User: The target is ribosome maturation factor RimM from Pseudomonadota: MAEDLITVGKITGHYGVKGWLKVFSYTQPMENIANYAHWYVGGELIKGIKAKKHGKTMVAYFKGMDNRECSQKYIGLEVEISAKELGQLPENEYYWMQLIGLEVSDLDGRVLGVLDSMFETGANDVIVLKDAEGTEHLIPYILGGTVIQVDLVNNTMTVDWQIEGD

The starting minibinder is: PYKYENLSLKAIERALERMAKKLERMLKSKDFNEKPYEQLLEVYKEFQKMYELKKKDDEAKKNQ

Predicted structure:
């Protein structure tokens, strides 16, 4: 594999008329996306990036993309970085982008669904699990409580949680 | 970003039911661990607040 890329955000629209773009960040906190020096968008390495928080969203400027027409091609595309740019986290801590997409199973090995997204409450992070029928289930993310193991090699997560047939 | 306003009452209700059962199992465990129990209890309280707020919002919209 020439390059291991991790999705860290998505270009969601224009910001203003001078080529700036709205960026939905998957990082936590959302500002961390701006710390990455090398963004790949649509497979293109973006060679000059200014990114900053603006209100409740991130905005980014790509060098040379000075109007909406120039930057339009990026709308709807994902922002990716090399996995090598991820900061090392303490053992058993993970970025949200590492967790999104994992297959989630219970303690008996029964597949419950796929980790579709995450959100934060004031108290803790919460997993949004989608089962095979597309139903959303909310599981608090608590290591040693509700989440027992995360296995990024096999792309699985084991939880102590039941969805149906309690 | 996924916000609690976009959560269905049913999803929150299911989560509350499962958390309550998990909290009960943790209390009955021989190897009870206070830290993850307290973390889950705090999330449970947060979800109770979210449920009541969402319920009130939904009822207000029906009365408009």
């Amino acid at each position: 594999m020439a390059e291991d890329l991790i999705t860290v955000g998505k270009i969601t629209g224009h910001y203003g008329v001078k080529g700036w773009l709205k960026v939905f960040s998957y990082t936590q906190p959302m500002e961390n996306i701006a710390n990455y020096a090398h963004w790949y968008v649509g497979g293109e390495l973006i060679k000059g990036i200014k990114a900053k928080k603006h209100g409740k969203t991130m905005v980014a400027y790509f060098k040379g993309m000075d109007n909406r027409e120039c930057s339009q091609k990026y709308i709807g595309l994902e922002v990716e970085i090399s996995a090598k740019e991820l900061g090392q986290l303490p053992e058993n801590e993970y970025y949200w982008m590492q967790l999104i997409g994992l297959e989630v199973s219970d303690l008996d090995g029964r597949v419950l669904g796929v980790l579709d997204s995450m959100f934060e409450t004031g108290a803790n992070d919460v997993i949004v699990l989608k089962d095979a029928e597309g139903t959303e289930h909310l599981i608090p993310y608590i290591l040693g409580g509700t989440v027992i193991q995360v296995d990024l090699v096999n792309n699985t997560m084991t939880v102590d949680w039941q969805i149906e047939g309690d | 970003p996924y916000k609690y306003e976009n959560l269905s009452l049913k999803a929150i209700e299911r989560a509350l039911e499962r958390m309550a059962k998990k909290l009960e199992r943790m209390l009955k465990s021989k190897d009870f661990n206070e830290k993850p129990y307290e973390q889950l209890l705090e999330v449970y309280k947060e979800f109770q607040k979210m449920y009541e707020l969402k319920k009130k919002d939904d009822e207000a919209k029906k009365n408009q």

Reply: All structures and outcomes here are computed predictions, with no experimental check behind them.

User: The first candidate is Arg18Trp. In the binder's first helix, Arg18 lies against target Trp161 and Ile163, hydrogen-bonds to the nearby backbone and forms a salt bridge with Asp166. I'm curious: does the edit leave the target bound more firmly?

Reply: No, less firmly in the prediction, so the starting design remains the template for further edits. Trp18 rests on target Thr146, Asp160 and Trp161, without the polar links. A bulky, rigid ring may fit poorly here.

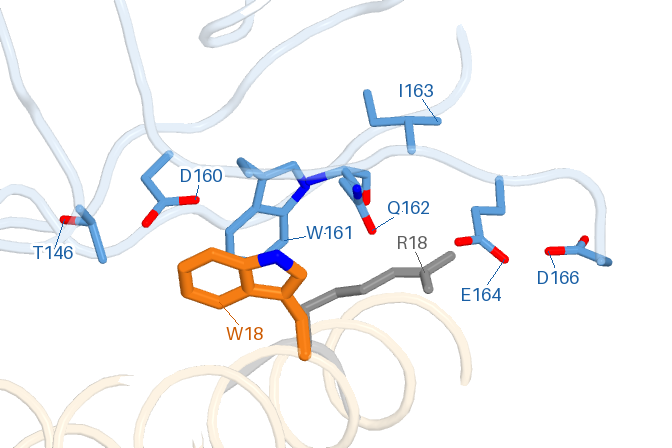
Arg18Trp near target Trp161, Ile163 and Asp166, with the old side chain gray, the new one orange and target residues blue. Each close-up shows one of several predicted models, with close polar atoms joined by dashes; a bond that most other predictions lack is treated as absent in the text.

User: In the binder's opening loop, Lys3 sits near the like charge of target Lys56, and Leu7 touches target Phe119 and Leu138. Does Lys3His/Leu7His reduce binding?

Reply: No, predicted binding increases, and this becomes the template. His3 has no stable contact, while His7 keeps leucine's partners and adds target Val128 and a hydrogen bond to Glu136. Less repulsion, a fuller fit or both could be responsible.

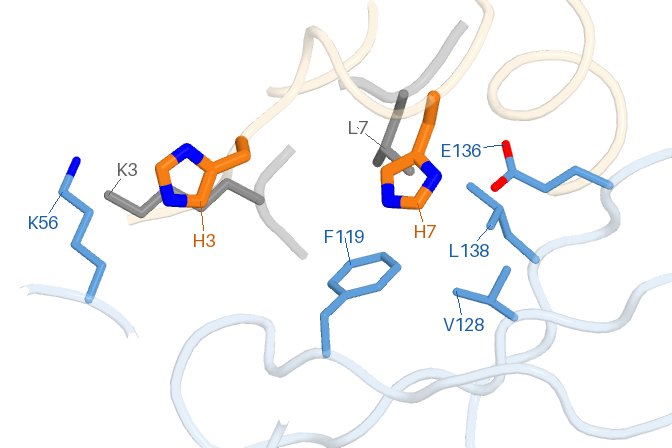
Lys3His/Leu7His with target Lys56, Phe119, Val128, Glu136 and Leu138.

User: Leu40, in the binder's second helix, rests on target Pro140 and Ile142. Where does Leu40Tyr land relative to the template?

Reply: Below it, as modelled. Tyr40 trades target Pro140 for Thr146, and binder Lys22 and Pro36 lose contacts. The large ring probably pushes its neighbours out of place.

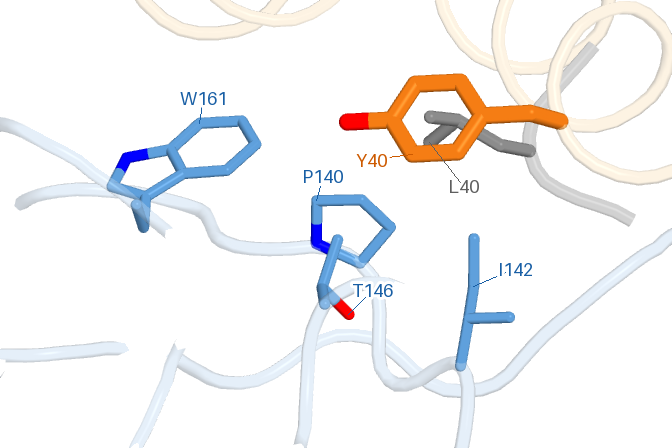
Leu40Tyr with target Pro140, Ile142 and Thr146.

User: Binder Ala15, in the first helix, touches target Leu138. Does Ala15Gln undermine what the template does well?

Reply: Yes, it is predicted to. Gln15 still meets Leu138, but binder His7 loses its hold on target Phe119, Glu136 and Leu138. This suggests too little room for a longer side chain.

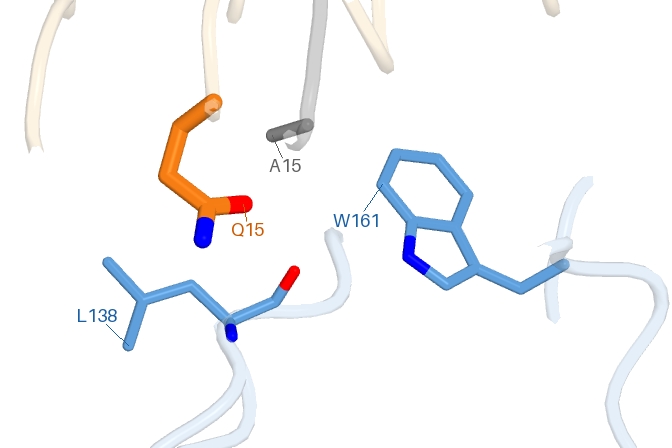
Ala15Gln with target Leu138 and Trp161.

User: Tyr2Asn/Ala15Gln repeats that edit beside target Leu138 and also replaces binder Tyr2, a loop residue with no stable contact in the template. Would the pair strengthen the grip?

Reply: No, the predicted grip is far weaker. The binder cannot be placed reliably, so there are no contacts to interpret. Since Ala15Gln alone costs less, Tyr2Asn seems to add harm in this combination.

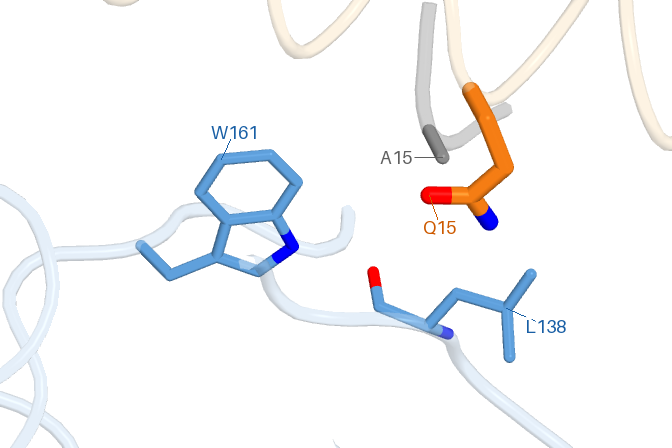
Ala15Gln, one edit of the pair, with target Leu138 and Trp161.

User: Binder Phe47, in the second helix, lies on target Val126 and Leu138. I'd appreciate your view: does Phe47Val hold the target more firmly?

Reply: No, about as firmly in the model, and the template stays. Val47 makes no lasting contact, so the ring's packing appears dispensable here.

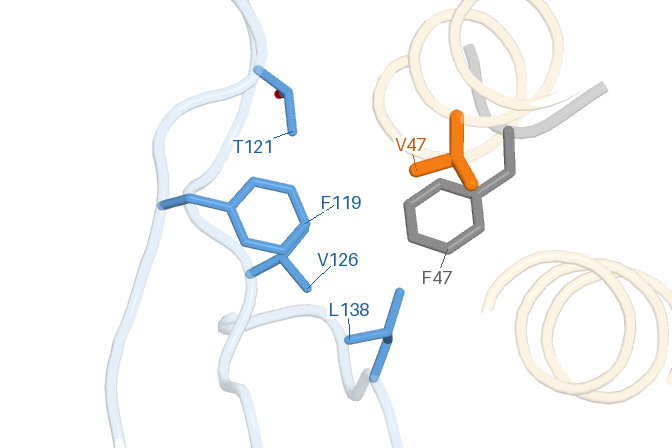
Phe47Val with target Val126 and Leu138.

User: Binder Arg14 hydrogen-bonds to the backbone of target Glu136, and binder Glu42 to target Asn124. Does Arg14Pro/Glu42Asp, one edit in each helix, reduce binding?

Reply: No, predicted binding holds, though neither edit is kept. Pro14 has no regular partner, and Asp42 only grazes target Ala123. Proline usually strains a helix, and the contacts don't explain why it is tolerated.

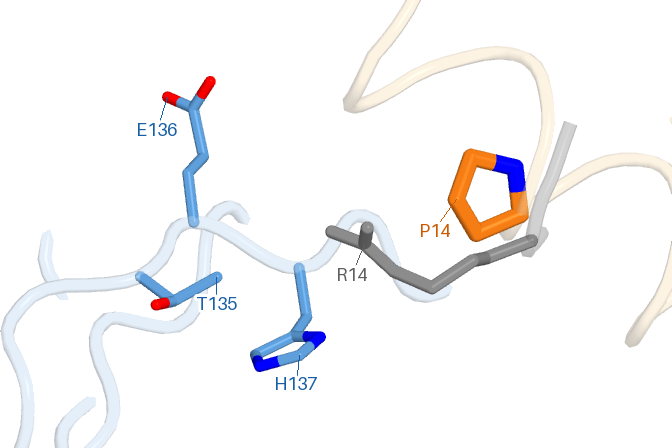
Arg14Pro with target Thr135, Glu136 and His137.

User: Binder Lys21, in the first helix, has no steady partner in the template. Where does Lys21Arg land?

Reply: On par in the prediction, so lysine stays. Arg21 just brushes target Gln162, and a salt bridge appears between binder Glu5 and target Lys56. Keeping the charge at a loosely engaged position likely changes little.

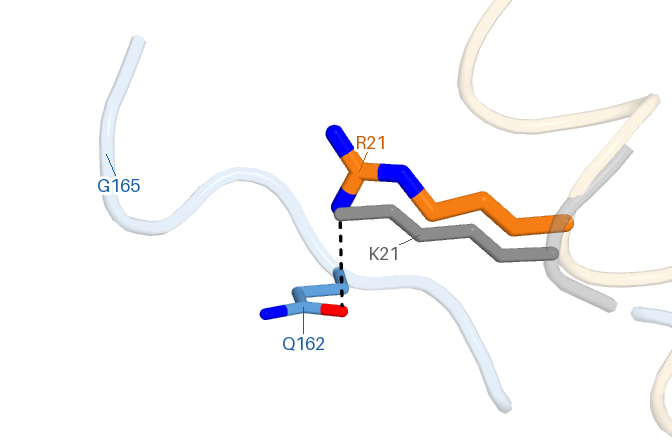
Lys21Arg with target Gln162 and Gly165.

User: Binder Arg18 now lies along target Trp161, Gln162 and Ile163, hydrogen-bonding to the backbone from Gln162 to Glu164. Does Arg18Gly undermine the template?

Reply: No, it builds on it in the prediction and becomes the new template. Gly18 hardly reaches target Trp161 and Gln162, but binder Lys21 gains a salt bridge to target Glu164, and binder Arg25 a hydrogen bond to target Gln162. Binder Glu17 also ends up near the like charge of Glu164. Removing the side chain may let this target loop settle against the helix, which would also fit tryptophan's poor showing.

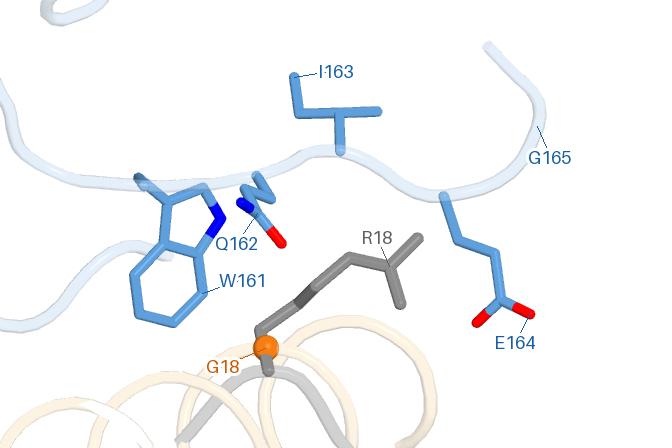
Arg18Gly with target Trp161, Gln162, Ile163 and Glu164.

User: Binder Glu46, in the second helix, touches and hydrogen-bonds to target Thr121. Would Glu46Ile strengthen the grip?

Reply: Yes, modelled binding strengthens, and the edit joins the template. Ile46 sits against Thr121 without the hydrogen bond, while binder Gln39 and Glu42 pick up target Asn124 and Ala123, respectively. A nonpolar side chain probably costs less to bury here than a carboxylate, which must shed its water.

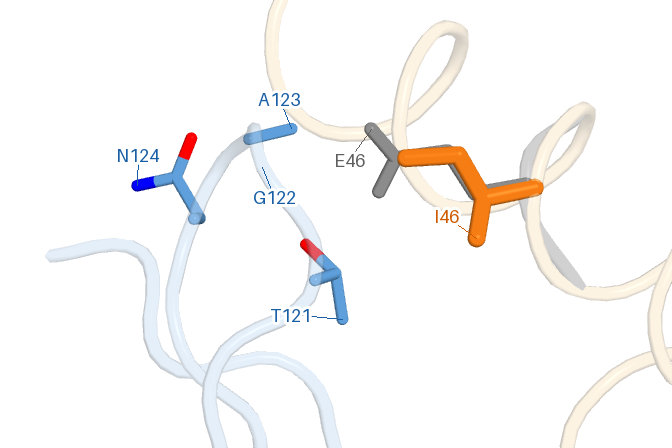
Glu46Ile with target Thr121, Ala123 and Asn124.

User: In the binder's first helix, Lys10 has no stable contact and Ala15 meets target Leu138. I wonder whether Lys10Gln/Ala15Leu leaves the target more firmly bound.

Reply: No, less firmly by prediction. Gln10 stays unengaged. Leu15 reaches target Leu138, Pro140 and Trp161, but binder Phe47 shifts off Leu138. Crowding at position 15 would agree with Ala15Gln, although this pair doesn't isolate it.

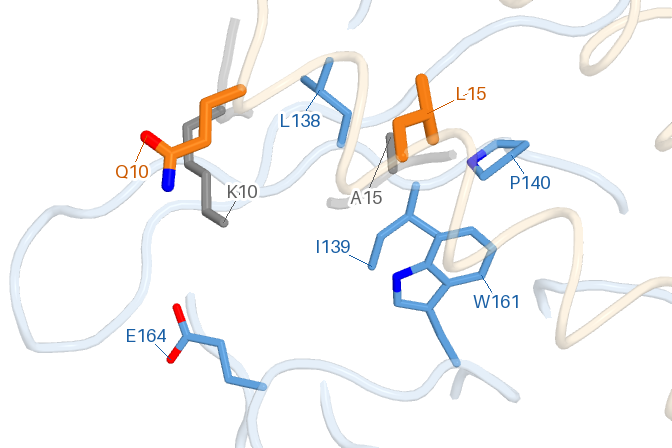
Lys10Gln/Ala15Leu with target Leu138, Pro140 and Trp161.

User: Binder Leu40 currently touches target Pro140, Ile142 and Thr146. Does Leu40Val reduce binding?

Reply: No, computed binding holds, and the template keeps leucine. Val40 retains only Ile142, so a smaller aliphatic side chain apparently suffices.

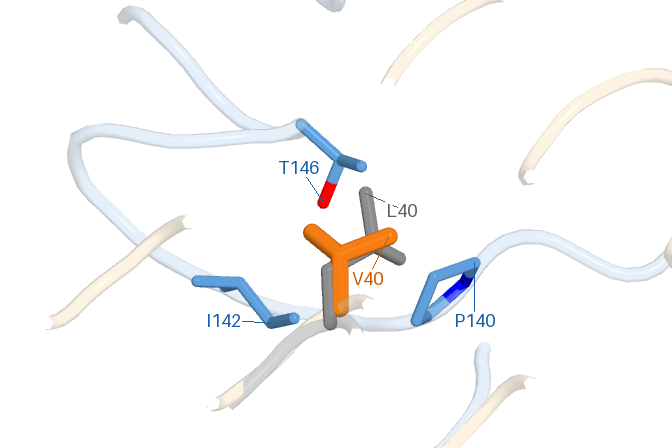
Leu40Val with target Pro140, Ile142 and Thr146.

User: Leu40Met/Ile46Leu changes that same leucine along with binder Ile46, which rests on target Thr121. Where does this candidate land?

Reply: Below the template in the model. Met40 keeps target Pro140 and Ile142 but not Thr146, and Leu46 still meets target Thr121. Both remain hydrophobic, so shape may matter, but neither edit can be blamed alone.

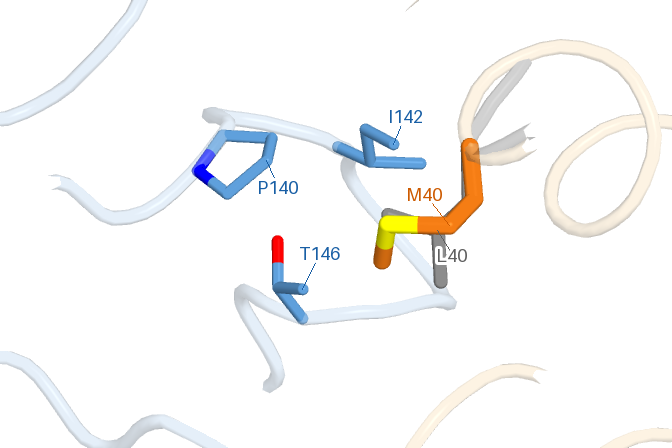
Leu40Met with target Pro140, Ile142 and Thr146.

User: Binder Glu17, in the first helix, sits close to target Glu164. Does Glu17Lys undermine what the template achieves?

Reply: No, it is predicted to build on it, and it is carried forward. Lys17 lies against Glu164, and binder Arg14 gains target Glu164 and Gly165, though binder Arg25 lets go of target Gln162. Reversing the charge probably relieves repulsion from this acidic loop.

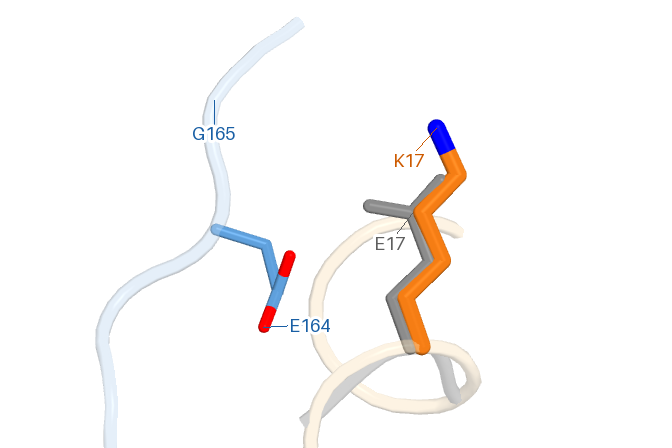
Glu17Lys with target Glu164 and Gly165.

User: In this template, binder Leu40 contacts target Pro140 and Ile142. Would Leu40Phe tighten the grip?

Reply: No, the modelled grip weakens greatly. Phe40 keeps both partners and adds target Thr146, yet binder Lys22, Pro36 and Gln39 lose contacts. As with tyrosine, an aromatic ring seems to disturb the surrounding interface.

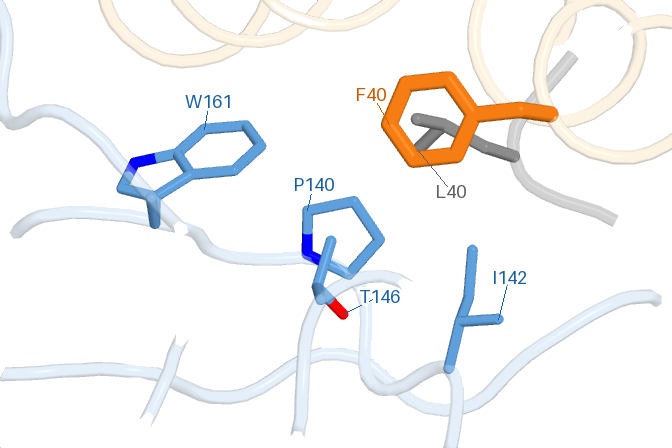
Leu40Phe with target Pro140, Ile142 and Thr146.

User: Binder His7 nestles among target Phe119, Val128, Leu138 and Glu136, hydrogen-bonding to the last. I'm curious whether His7Tyr binds more firmly.

Reply: No, just as firmly in the prediction, so histidine stays. Tyr7 touches the same residues without the hydrogen bond, suggesting that a ring filling this site matters more than that bond.

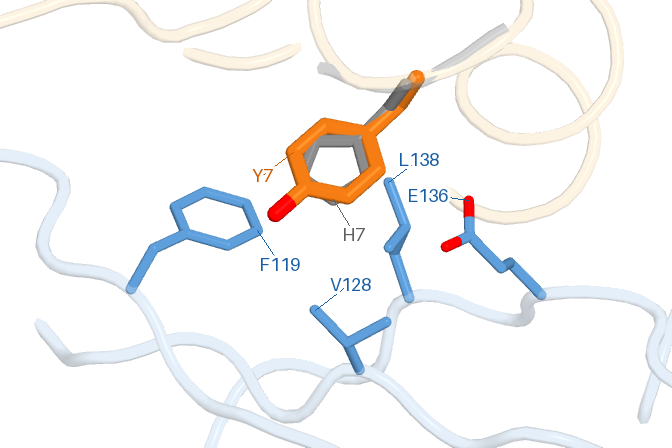
His7Tyr with target Phe119, Val128, Glu136 and Leu138.

User: Binder Tyr2 now only skims target Thr121. Does Tyr2Phe reduce binding?

Reply: No, binding is expected to hold, and the template is unchanged. Phe2 has no persistent contact, so the hydroxyl seems to contribute little.

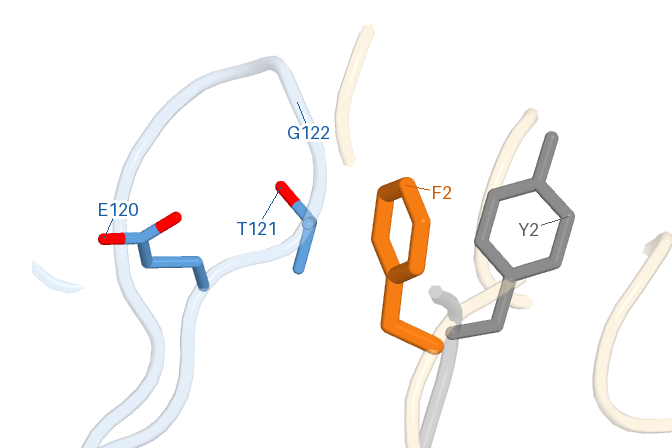
Tyr2Phe with target Glu120, Thr121 and Gly122.

User: Binder Gln39, in the second helix, touches target Asn124 and Ile142. Where does Gln39Asn fall relative to the template?

Reply: Level with it, as computed, and glutamine stays. The shorter Asn39 reaches only Ile142, so the Asn124 contact is probably minor.

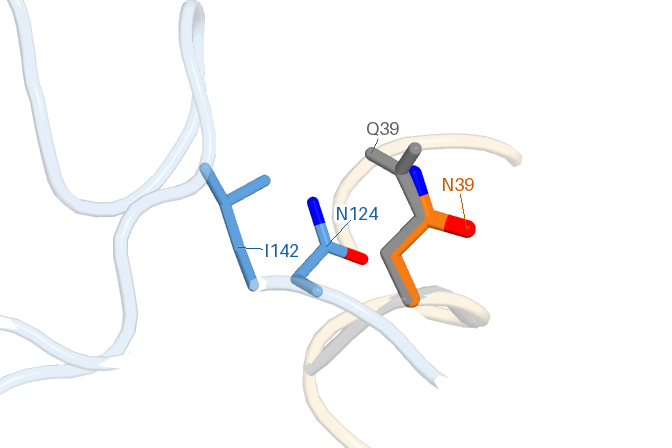
Gln39Asn with target Asn124 and Ile142.

User: Binder Met26, in the first helix, grazes target Gly145, while binder Val43, in the second, sits on target Asn124 and Pro140. Does Met26Ile/Val43Ala undermine the template?

Reply: Yes, predicted binding drops. Ile26 has no steady partner, Ala43 keeps only Pro140, and binder Gln39 and Leu40 lose target Asn124 and Pro140, respectively. Alanine may leave a gap, though the two edits' effects cannot be separated.

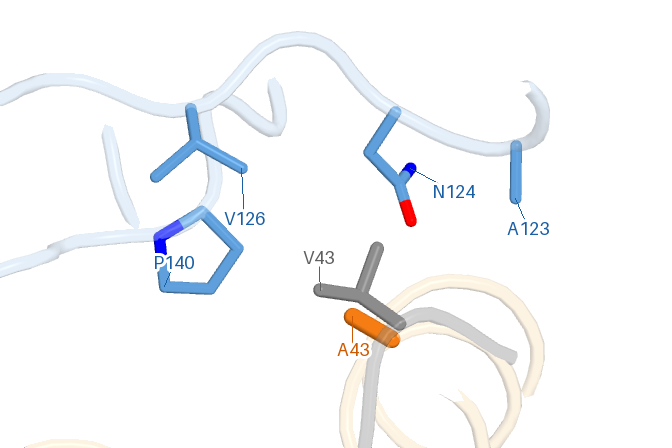
Val43Ala with target Asn124 and Pro140.

User: Which design comes out best overall?

Reply: The one carrying Lys3His/Leu7His/Glu17Lys/Arg18Gly/Glu46Ile, which is predicted to bind far better than the start, with a confidently modelled interface. Its sequence is: PYHYENHSLKAIERALKGMAKKLERMLKSKDFNEKPYEQLLEVYKIFQKMYELKKKDDEAKKNQ

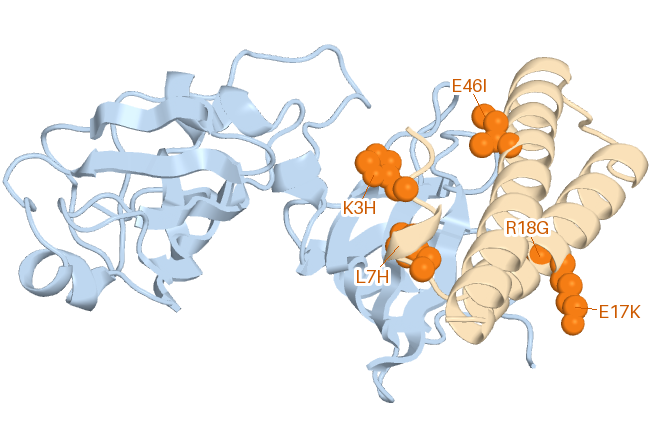
The final complex, with the target pale blue, the binder pale orange and side chains that differ from the start as orange spheres.

User: What does this target want from a binder?

Reply: The predictions favor compact nonpolar side chains over target Leu138, Pro140 and Ile142, where binder Ala15, Met19, Leu40 and Val43 sit. Position 15 does best as alanine, and position 40 takes leucine or valine. They also favor a histidine or tyrosine ring at binder position 7, against target Phe119 and Val128, and isoleucine at 46, against target Thr121.

Along the target's acidic loop from Asp160 to Asp166, they favor glycine at binder position 18 surrounded by positive charge, supplied by Arg14, Lys17, Lys21, Lys22 and Arg25.

They disfavor aromatic rings at binder positions 18 and 40, longer side chains at 15, and glutamate at 17 or 46. Paired edits also cast doubt on asparagine at 2 and alanine at 43. A larger side chain that touches more of this target can still lower predicted binding when its neighbours lose their hold.